User: A lone arginine stands out among the glutamates at this site on a phage protein from Lactobacillaceae. The binder is an antibody Fv, numbered sequentially along each chain.

Target: MNNETEVSQREMLKIIGIFRKNGFKGEYETFERSKENEGEYFVVVTDENTHIKGLFKANLTDGVVSFQHVLDDHNTVA

Starting binder: VH: QVQLVQSGAEVKKPGASVKVSCKAFGYTFTSRYIHWVRQAPGQGLEWVGWINPNSGRTRYAQKFQGRVTMTRDTSISTAYMELSRLRSDDTAVYYCARPKGHGFHTLDSWGQGTMVTVSS VL: DIQMTQSPSSVSASVGDRVTIACQASQYTEDYLNWYQQRPGKAPQLLIYKASNLQSGVPSRFSGSGSGTDFTLTINSLQPEDFATYYCQQSLIPPLTFGGGTKLEIK

Co-folded model of the target and the binder:
């Protein structure tokens, strides 16, 4: 991982703020900047209540969070 | 029983490198991140970074960026931390640790620690 | 980085006493705050996670409280095995940061 792809703490806090505004609370594992769309991030989050780990897209420009899919653990929920 | 077993103590000269190992037992190695945390003598805890042992992806504290490399060998359930260009203030006990449950920021299992001494 | 400030840096107390240790974060961390106990020569051990949840196997005399930036660890009725160093740690975002520690000594 190089410096060009690393998400700063300021960006992480902004992204977390968007999740909170959408009523989501969880533990944030990874934050990755989209190479295709400026202002878009991929975030791995484990839901505080269900403990389900999911991949989300978050967009700082429009404040939208969209669920992509459940993440199996490293080799699916086995 | 989850257990993290680390390699033995090391004595190094300034400018050298050290590679510490952490072998995991009692769980699926690739299912949880491995963190590295160090503690200088008489001082507090300092996070060095983590590795996702499934993908090999890493994150390092800014202070160590450029000097630390974390790797793993999944065939032997072992994580590694290598620190280069050692200086005397790198003298510390280096711990590996595994996060709790489904999260990854709460460290509920720790290795026994590896003392690295850098003497000038 | 989120700075974690613990106070006091050391405390001297007797068996049976009640001790309170404070931890303050430089930025709002919600309830994402852990406490660790470290006995001399040993690795840290998790005591409390998410501000107030007791880790499995930890005696009920330990409790945590707080949210946002101000957190406390309370030990009711100190026992001889409680003389150790205690660290808080924010668990909201990387880099993970720890407080400077509070050394609890027998009086």

Advisor: Every structure and binding effect here comes from computation, with nothing measured.

User: Is glutamine in place of heavy-chain Ser31 an upgrade for binding?

Advisor: No, it's a predicted sideways move. Serine grazes target His74 and glutamine only grazes Thr76 and Val77, so the start remains the current lead.

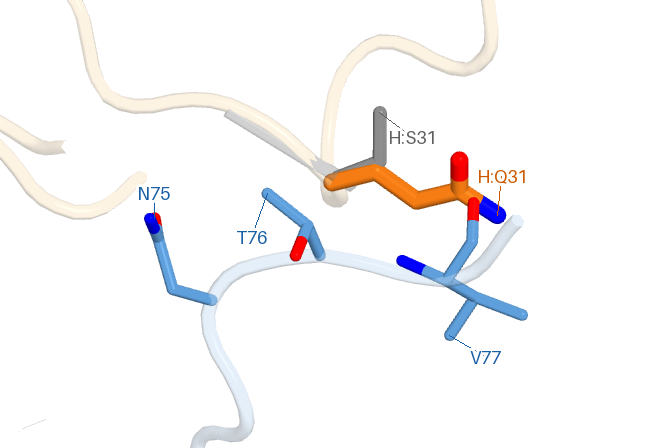
Glutamine (orange) in place of heavy-chain Ser31 (gray, overlaid on the new pose), with target Asn75, Thr76 and Val77 (blue). These views use one predicted model apiece and draw its polar contacts as dashes; the text follows the consensus of the predictions, so the two can differ.

User: Is the variant with lysine in place of heavy-chain Thr106 worse at binding?

Advisor: No, they're computed to be comparable. Threonine brushes target Glu27, while lysine finds no steady partner for its charge and isn't kept.

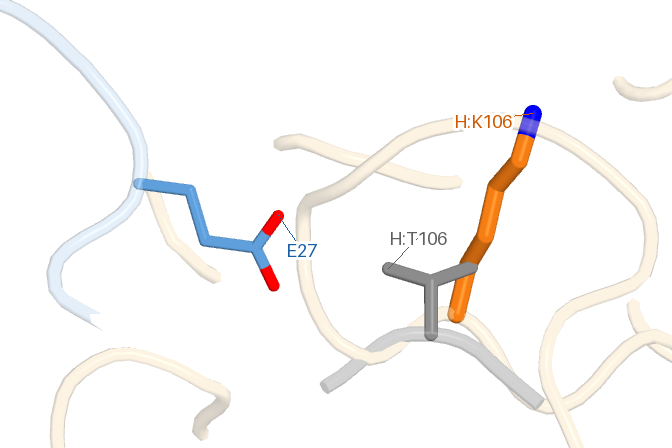
Lysine in place of heavy-chain Thr106, with target Glu27.

User: Suppose we put threonine in place of heavy-chain Arg59 and leucine in place of light-chain Ile93. What happens?

Advisor: Little change is expected, so neither stays. Arg59's salt bridge to target Glu6 and hydrogen bond to Val7 disappear, and leucine only skims the target helix. New heavy-chain contacts with target Glu27, Glu29 and Lys53 may compensate.

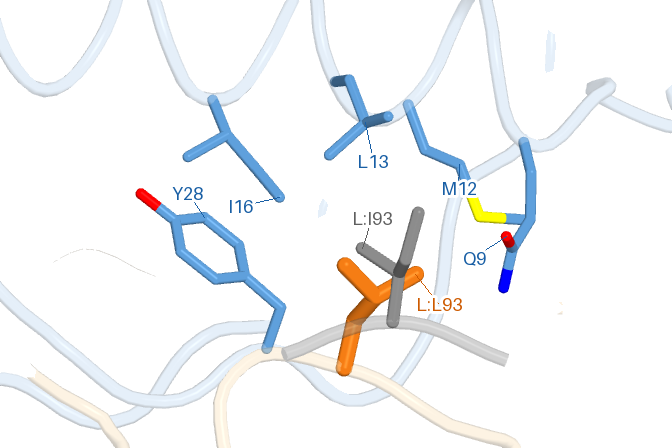
Leucine in place of light-chain Ile93, with target Gln9, Met12 and Leu13.

User: How does glutamine in place of light-chain Glu30 change engagement?

Advisor: It weakens predicted engagement, leaving no reliable pose. Glu30 forms a salt bridge with target Arg20. Glutamine is similar in size but neutral, suggesting the charge matters.

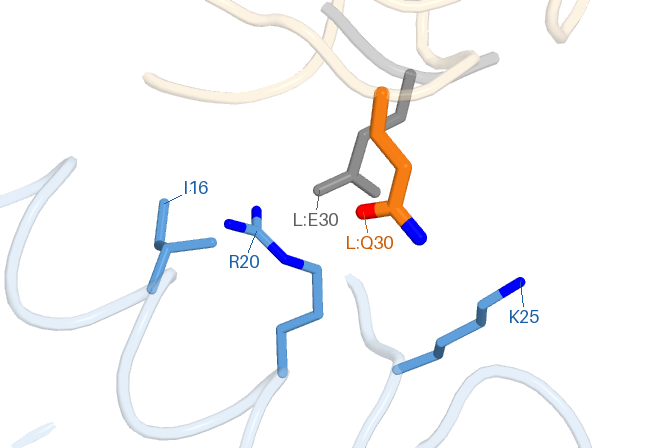
Glutamine in place of light-chain Glu30, with target Ile16, Arg20 and Lys25.

User: Is valine in place of light-chain Lys50, with serine in place of light-chain Ile93, an upgrade?

Advisor: No, it's a large predicted downgrade, with an uncertain pose. This step removes Lys50's salt bridge to target Glu48 and Ile93's nonpolar packing against target Gln9, Met12 and Leu13. Either loss could be responsible.

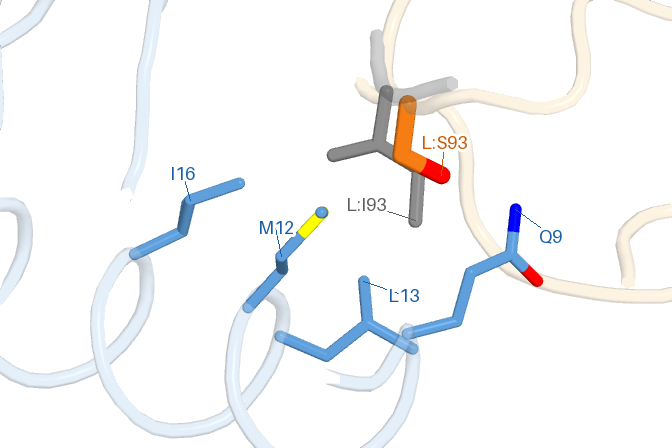
Serine in place of light-chain Ile93, overlaid on the earlier pose, with target Gln9, Met12 and Leu13.

User: Is binding worse with leucine in place of heavy-chain Gly103, serine in place of light-chain Glu30 and phenylalanine in place of light-chain Asp31?

Advisor: Yes, it's modelled as far worse, without a dependable pose. The acids that pair with target Arg20 and Lys25 are gone, and leucine adds bulk near target Glu27. Their effects can't be separated.

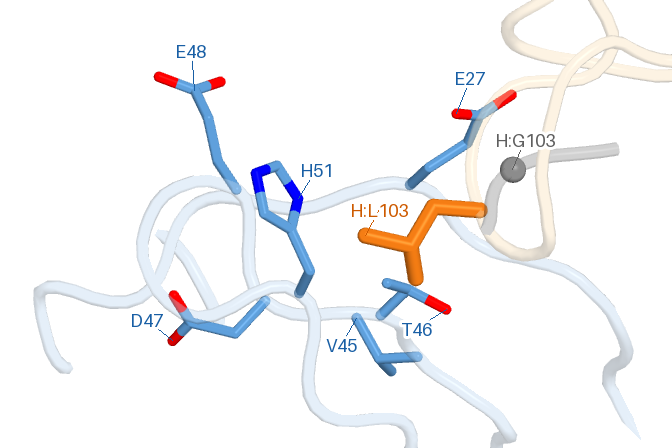
Leucine in place of heavy-chain Gly103, overlaid on the earlier pose, with target Glu27, Thr46 and His51.

User: Suppose the light chain has threonine in place of Asp31 and valine in place of Leu92?

Advisor: Binding is expected to weaken. Threonine can't reproduce the salt bridge to target Lys25, and valine may fall short of target Ile16, where leucine rests. The pose is too uncertain to tell.

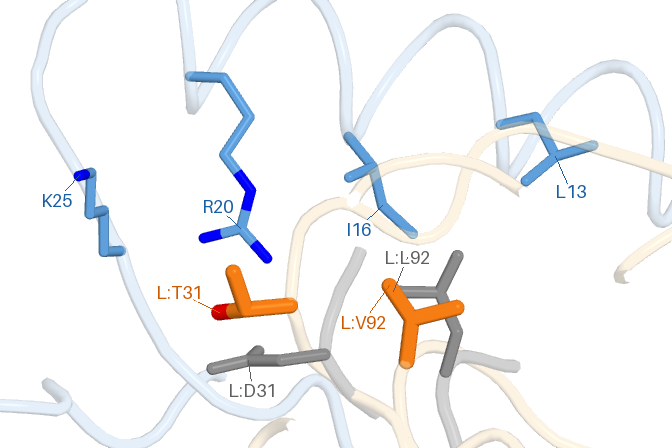
Threonine in place of light-chain Asp31 and valine in place of Leu92, with target Ile16 and Lys25.

User: How does engagement change with aspartate in place of heavy-chain Asn52, phenylalanine in place of light-chain Tyr32 and valine in place of light-chain Ile93?

Advisor: It strengthens greatly in the prediction, making this the current lead. Phenylalanine trades tyrosine's hydrogen bond to the target Gly26 backbone for packing against Glu27. Valine keeps isoleucine's helix contacts, and neither residue at heavy-chain 52 holds the target steadily. Heavy-chain Thr30 gains a hydrogen bond to target His74, while heavy-chain Phe104 loses one to Glu27. These exchanges don't readily explain so large a gain.

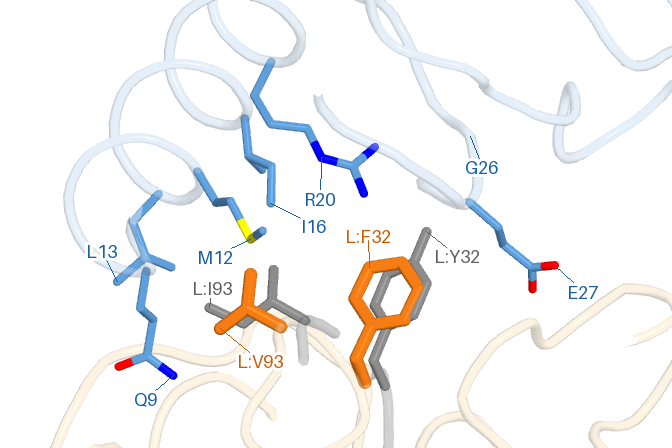
Phenylalanine in place of light-chain Tyr32 and valine in place of Ile93, with target Met12, Leu13, Gly26 and Glu27.

User: Is glycine in place of heavy-chain His102 an upgrade over that lead?

Advisor: No, predicted binding is about level, so histidine stays. Glycine gives up a hydrogen bond and packing with target His51, suggesting those contribute little overall.

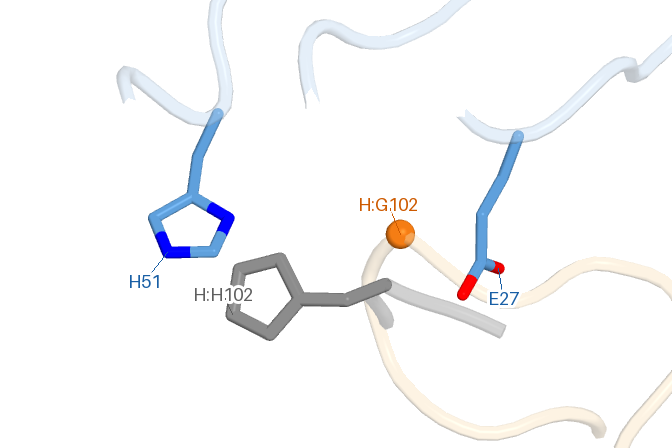
Glycine in place of heavy-chain His102, with target Glu27 and His51.

User: Is the variant with histidine in place of heavy-chain Gly103 worse?

Advisor: No, it's predicted to bind better and becomes the current lead. Glycine offers target Glu27 only a backbone hydrogen bond. Histidine both hydrogen-bonds to it and lies against it, which probably helps. Heavy-chain Tyr33 also gains a hydrogen bond to target Glu29.

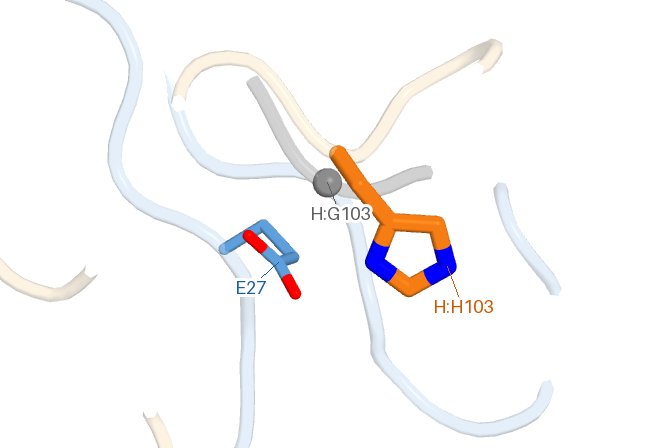
Histidine in place of heavy-chain Gly103, with target Glu27.

User: Suppose we introduce threonine in place of heavy-chain Ser55, proline in place of heavy-chain Phe104 and valine in place of light-chain Pro94?

Advisor: Binding is expected to weaken sharply, and the pose shifts. Valine loses Pro94's backbone hydrogen bond to target Gln9 and its packing against Met12. The new proline meets target Glu27 and Thr46, whereas phenylalanine covers Glu29. Heavy-chain 55 has no steady contact either way. This step can't single out one mutation.

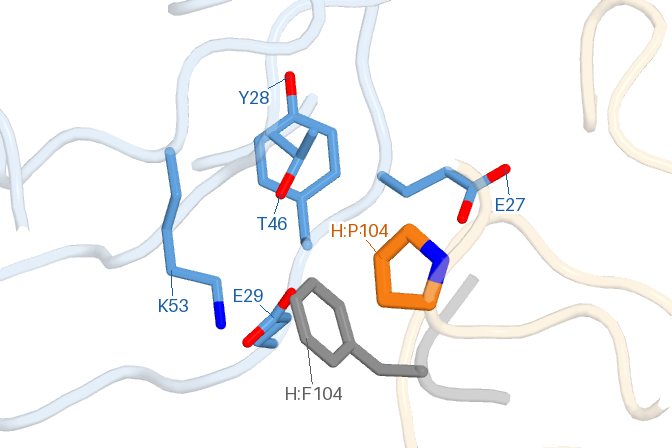
Proline in place of heavy-chain Phe104, with target Glu27, Glu29 and Thr46.

User: How do leucine in place of light-chain Gln27 and serine in place of light-chain Gln90 change engagement?

Advisor: They weaken modelled engagement. Leucine, like the glutamine it replaces, only brushes target Leu13, and serine drops a faint contact with target Gln9. Such small changes leave the result unexplained.

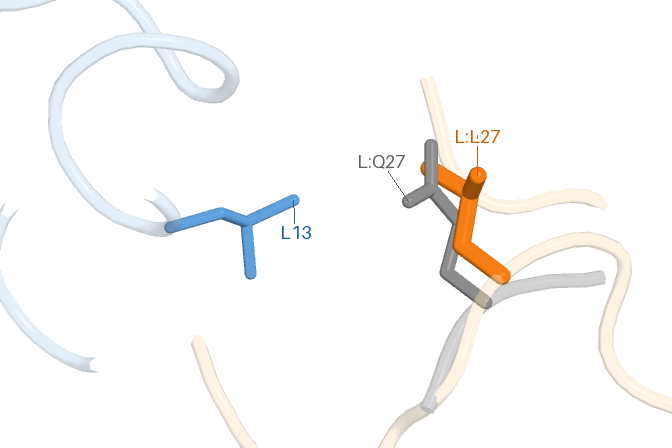
Leucine in place of light-chain Gln27, with target Leu13.

User: Is a heavy chain with tryptophan in place of Tyr33, serine in place of Arg57 and valine in place of Thr58 an upgrade?

Advisor: No, it's a computed downgrade. Tryptophan covers target Glu29 and Thr30 but loses tyrosine's hydrogen bond to Glu29, and serine loses the salt bridge to target Glu32. Heavy-chain 58 has no steady partner before or after, so the lost polar contacts are the likelier cause.

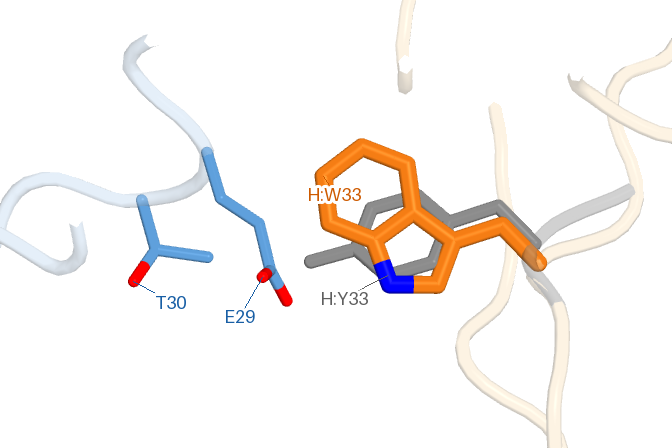
Tryptophan in place of heavy-chain Tyr33, with target Glu29 and Thr30.

User: Is binding worse with just lysine in place of heavy-chain Arg57?

Advisor: No, the predictions are comparable, and arginine stays. Lysine loses the packing against target Glu32 but keeps the salt bridge, suggesting positive charge is what counts.

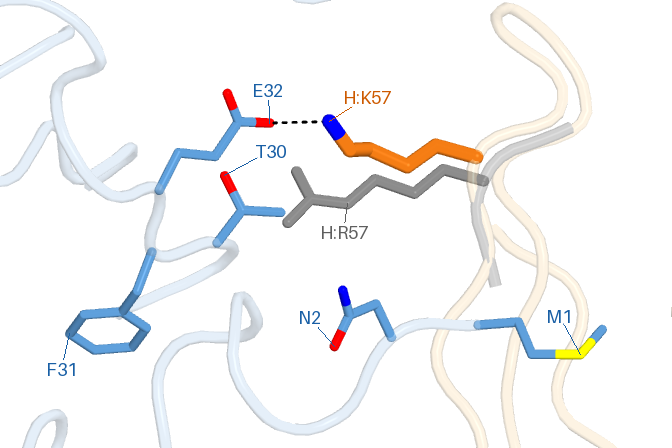
Lysine in place of heavy-chain Arg57, with target Thr30, Phe31 and Glu32.

User: Suppose proline in place of heavy-chain Phe104 comes alone?

Advisor: Binding is expected to improve, and this becomes the current lead. Proline's compact ring sits against both target Glu27 and Glu29, where phenylalanine packs only against Glu29. The earlier triple's loss therefore probably comes from its other mutations or from the combination.

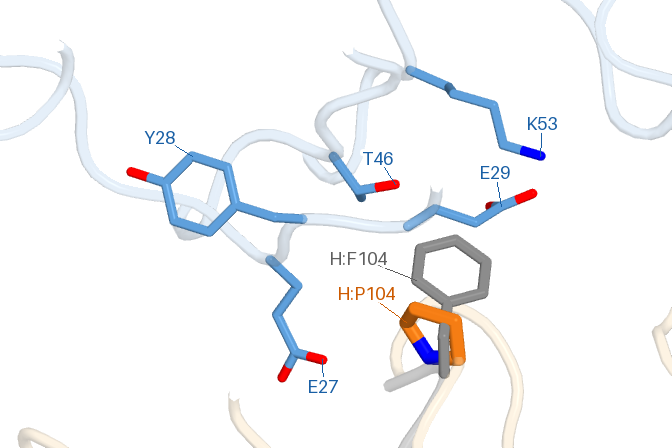
Proline in place of heavy-chain Phe104, with target Glu27, Tyr28 and Glu29.

User: How do lysine in place of heavy-chain Gly101 and lysine in place of light-chain Phe32 change engagement?

Advisor: They strengthen predicted engagement, and both carry forward. Where glycine has no steady contact, Lys101 forms a salt bridge with target Asp73. Lys32 keeps the packing against target Glu27 and restores the hydrogen bond to Gly26's backbone. Positive charge plausibly suits this acidic surface, though neither mutation is tested alone.

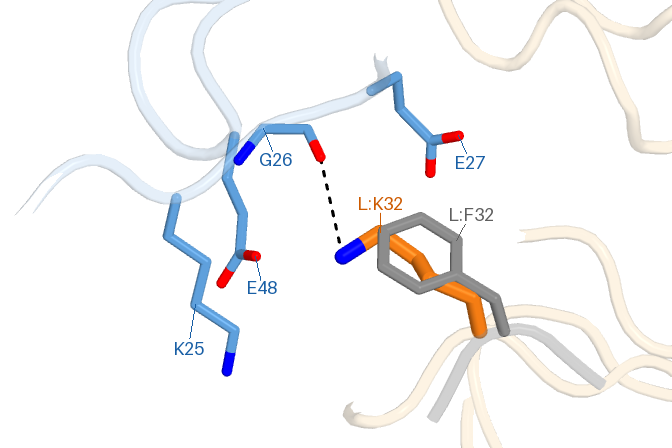
Lysine in place of light-chain Phe32, with target Gly26, Glu27 and Glu48.

User: Is it an upgrade to have leucine in place of heavy-chain His102, tyrosine in place of light-chain Asp31 and histidine in place of light-chain Pro94?

Advisor: No, it's a steep predicted downgrade. Tyrosine replaces a like-charge encounter with target Glu48 with a hydrogen bond and packing, but light-chain Lys50 loses its salt bridge there. Leucine loses packing against target Thr46, and the new histidine loses it against target Met12. Together these losses may outweigh the gains.

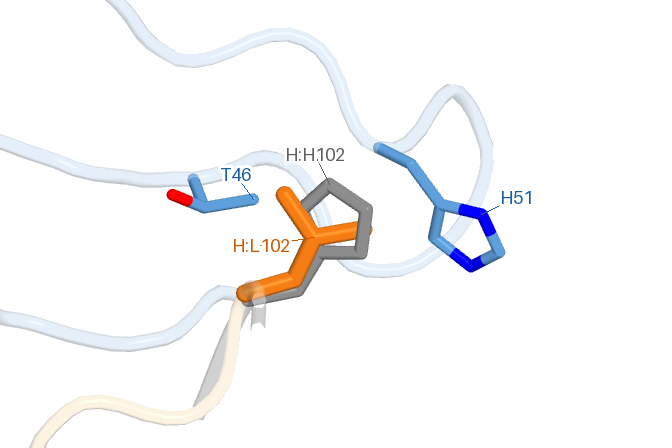
Leucine in place of heavy-chain His102, with target Thr46 and His51.

User: Which variant ranks highest overall?

Advisor: The one with heavy-chain Asp52, Lys101, His103 and Pro104, plus light-chain Lys32 and Val93. It is predicted to bind far better than the start, with a confidently modelled interface.

Its sequence: VH: QVQLVQSGAEVKKPGASVKVSCKAFGYTFTSRYIHWVRQAPGQGLEWVGWIDPNSGRTRYAQKFQGRVTMTRDTSISTAYMELSRLRSDDTAVYYCARPKKHHPHTLDSWGQGTMVTVSS VL: DIQMTQSPSSVSASVGDRVTIACQASQYTEDKLNWYQQRPGKAPQLLIYKASNLQSGVPSRFSGSGSGTDFTLTINSLQPEDFATYYCQQSLVPPLTFGGGTKLEIK

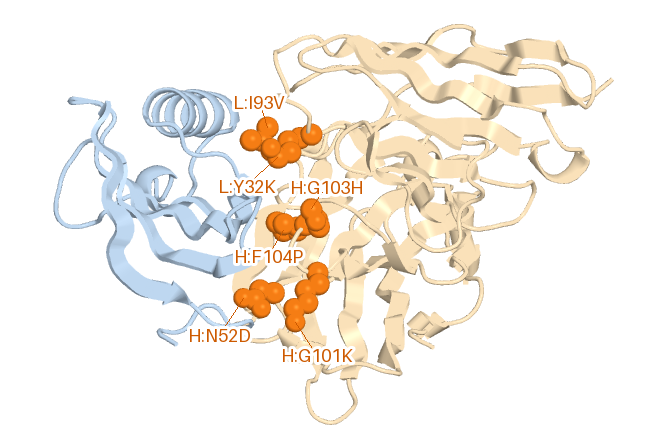
The final complex, with the target pale blue, the binder pale orange and side chains differing from the start as orange spheres.

User: What does this target want from a binder?

Advisor: The predictions favor positive charges and hydrogen-bond donors facing its acids: heavy-chain arginine or lysine at 57 for target Glu32, Lys101 for Asp73, Tyr33 for Glu29 and His103 for Glu27, with compact Pro104 against the strand. On the light chain, they favor Lys32 by target Gly26, Lys50 by Glu48, and negative Glu30 opposite Arg20. The target helix appears to suit nonpolar light-chain Leu92, Val93 and Pro94.

They disfavor neutralizing light-chain Glu30, and a lysine without a partner brings no evident gain. Replacing light-chain Pro94, making light-chain 93 small and polar, or dropping the salt bridges to target Glu32 and Glu48 also looks risky, though that evidence comes only from combined mutations.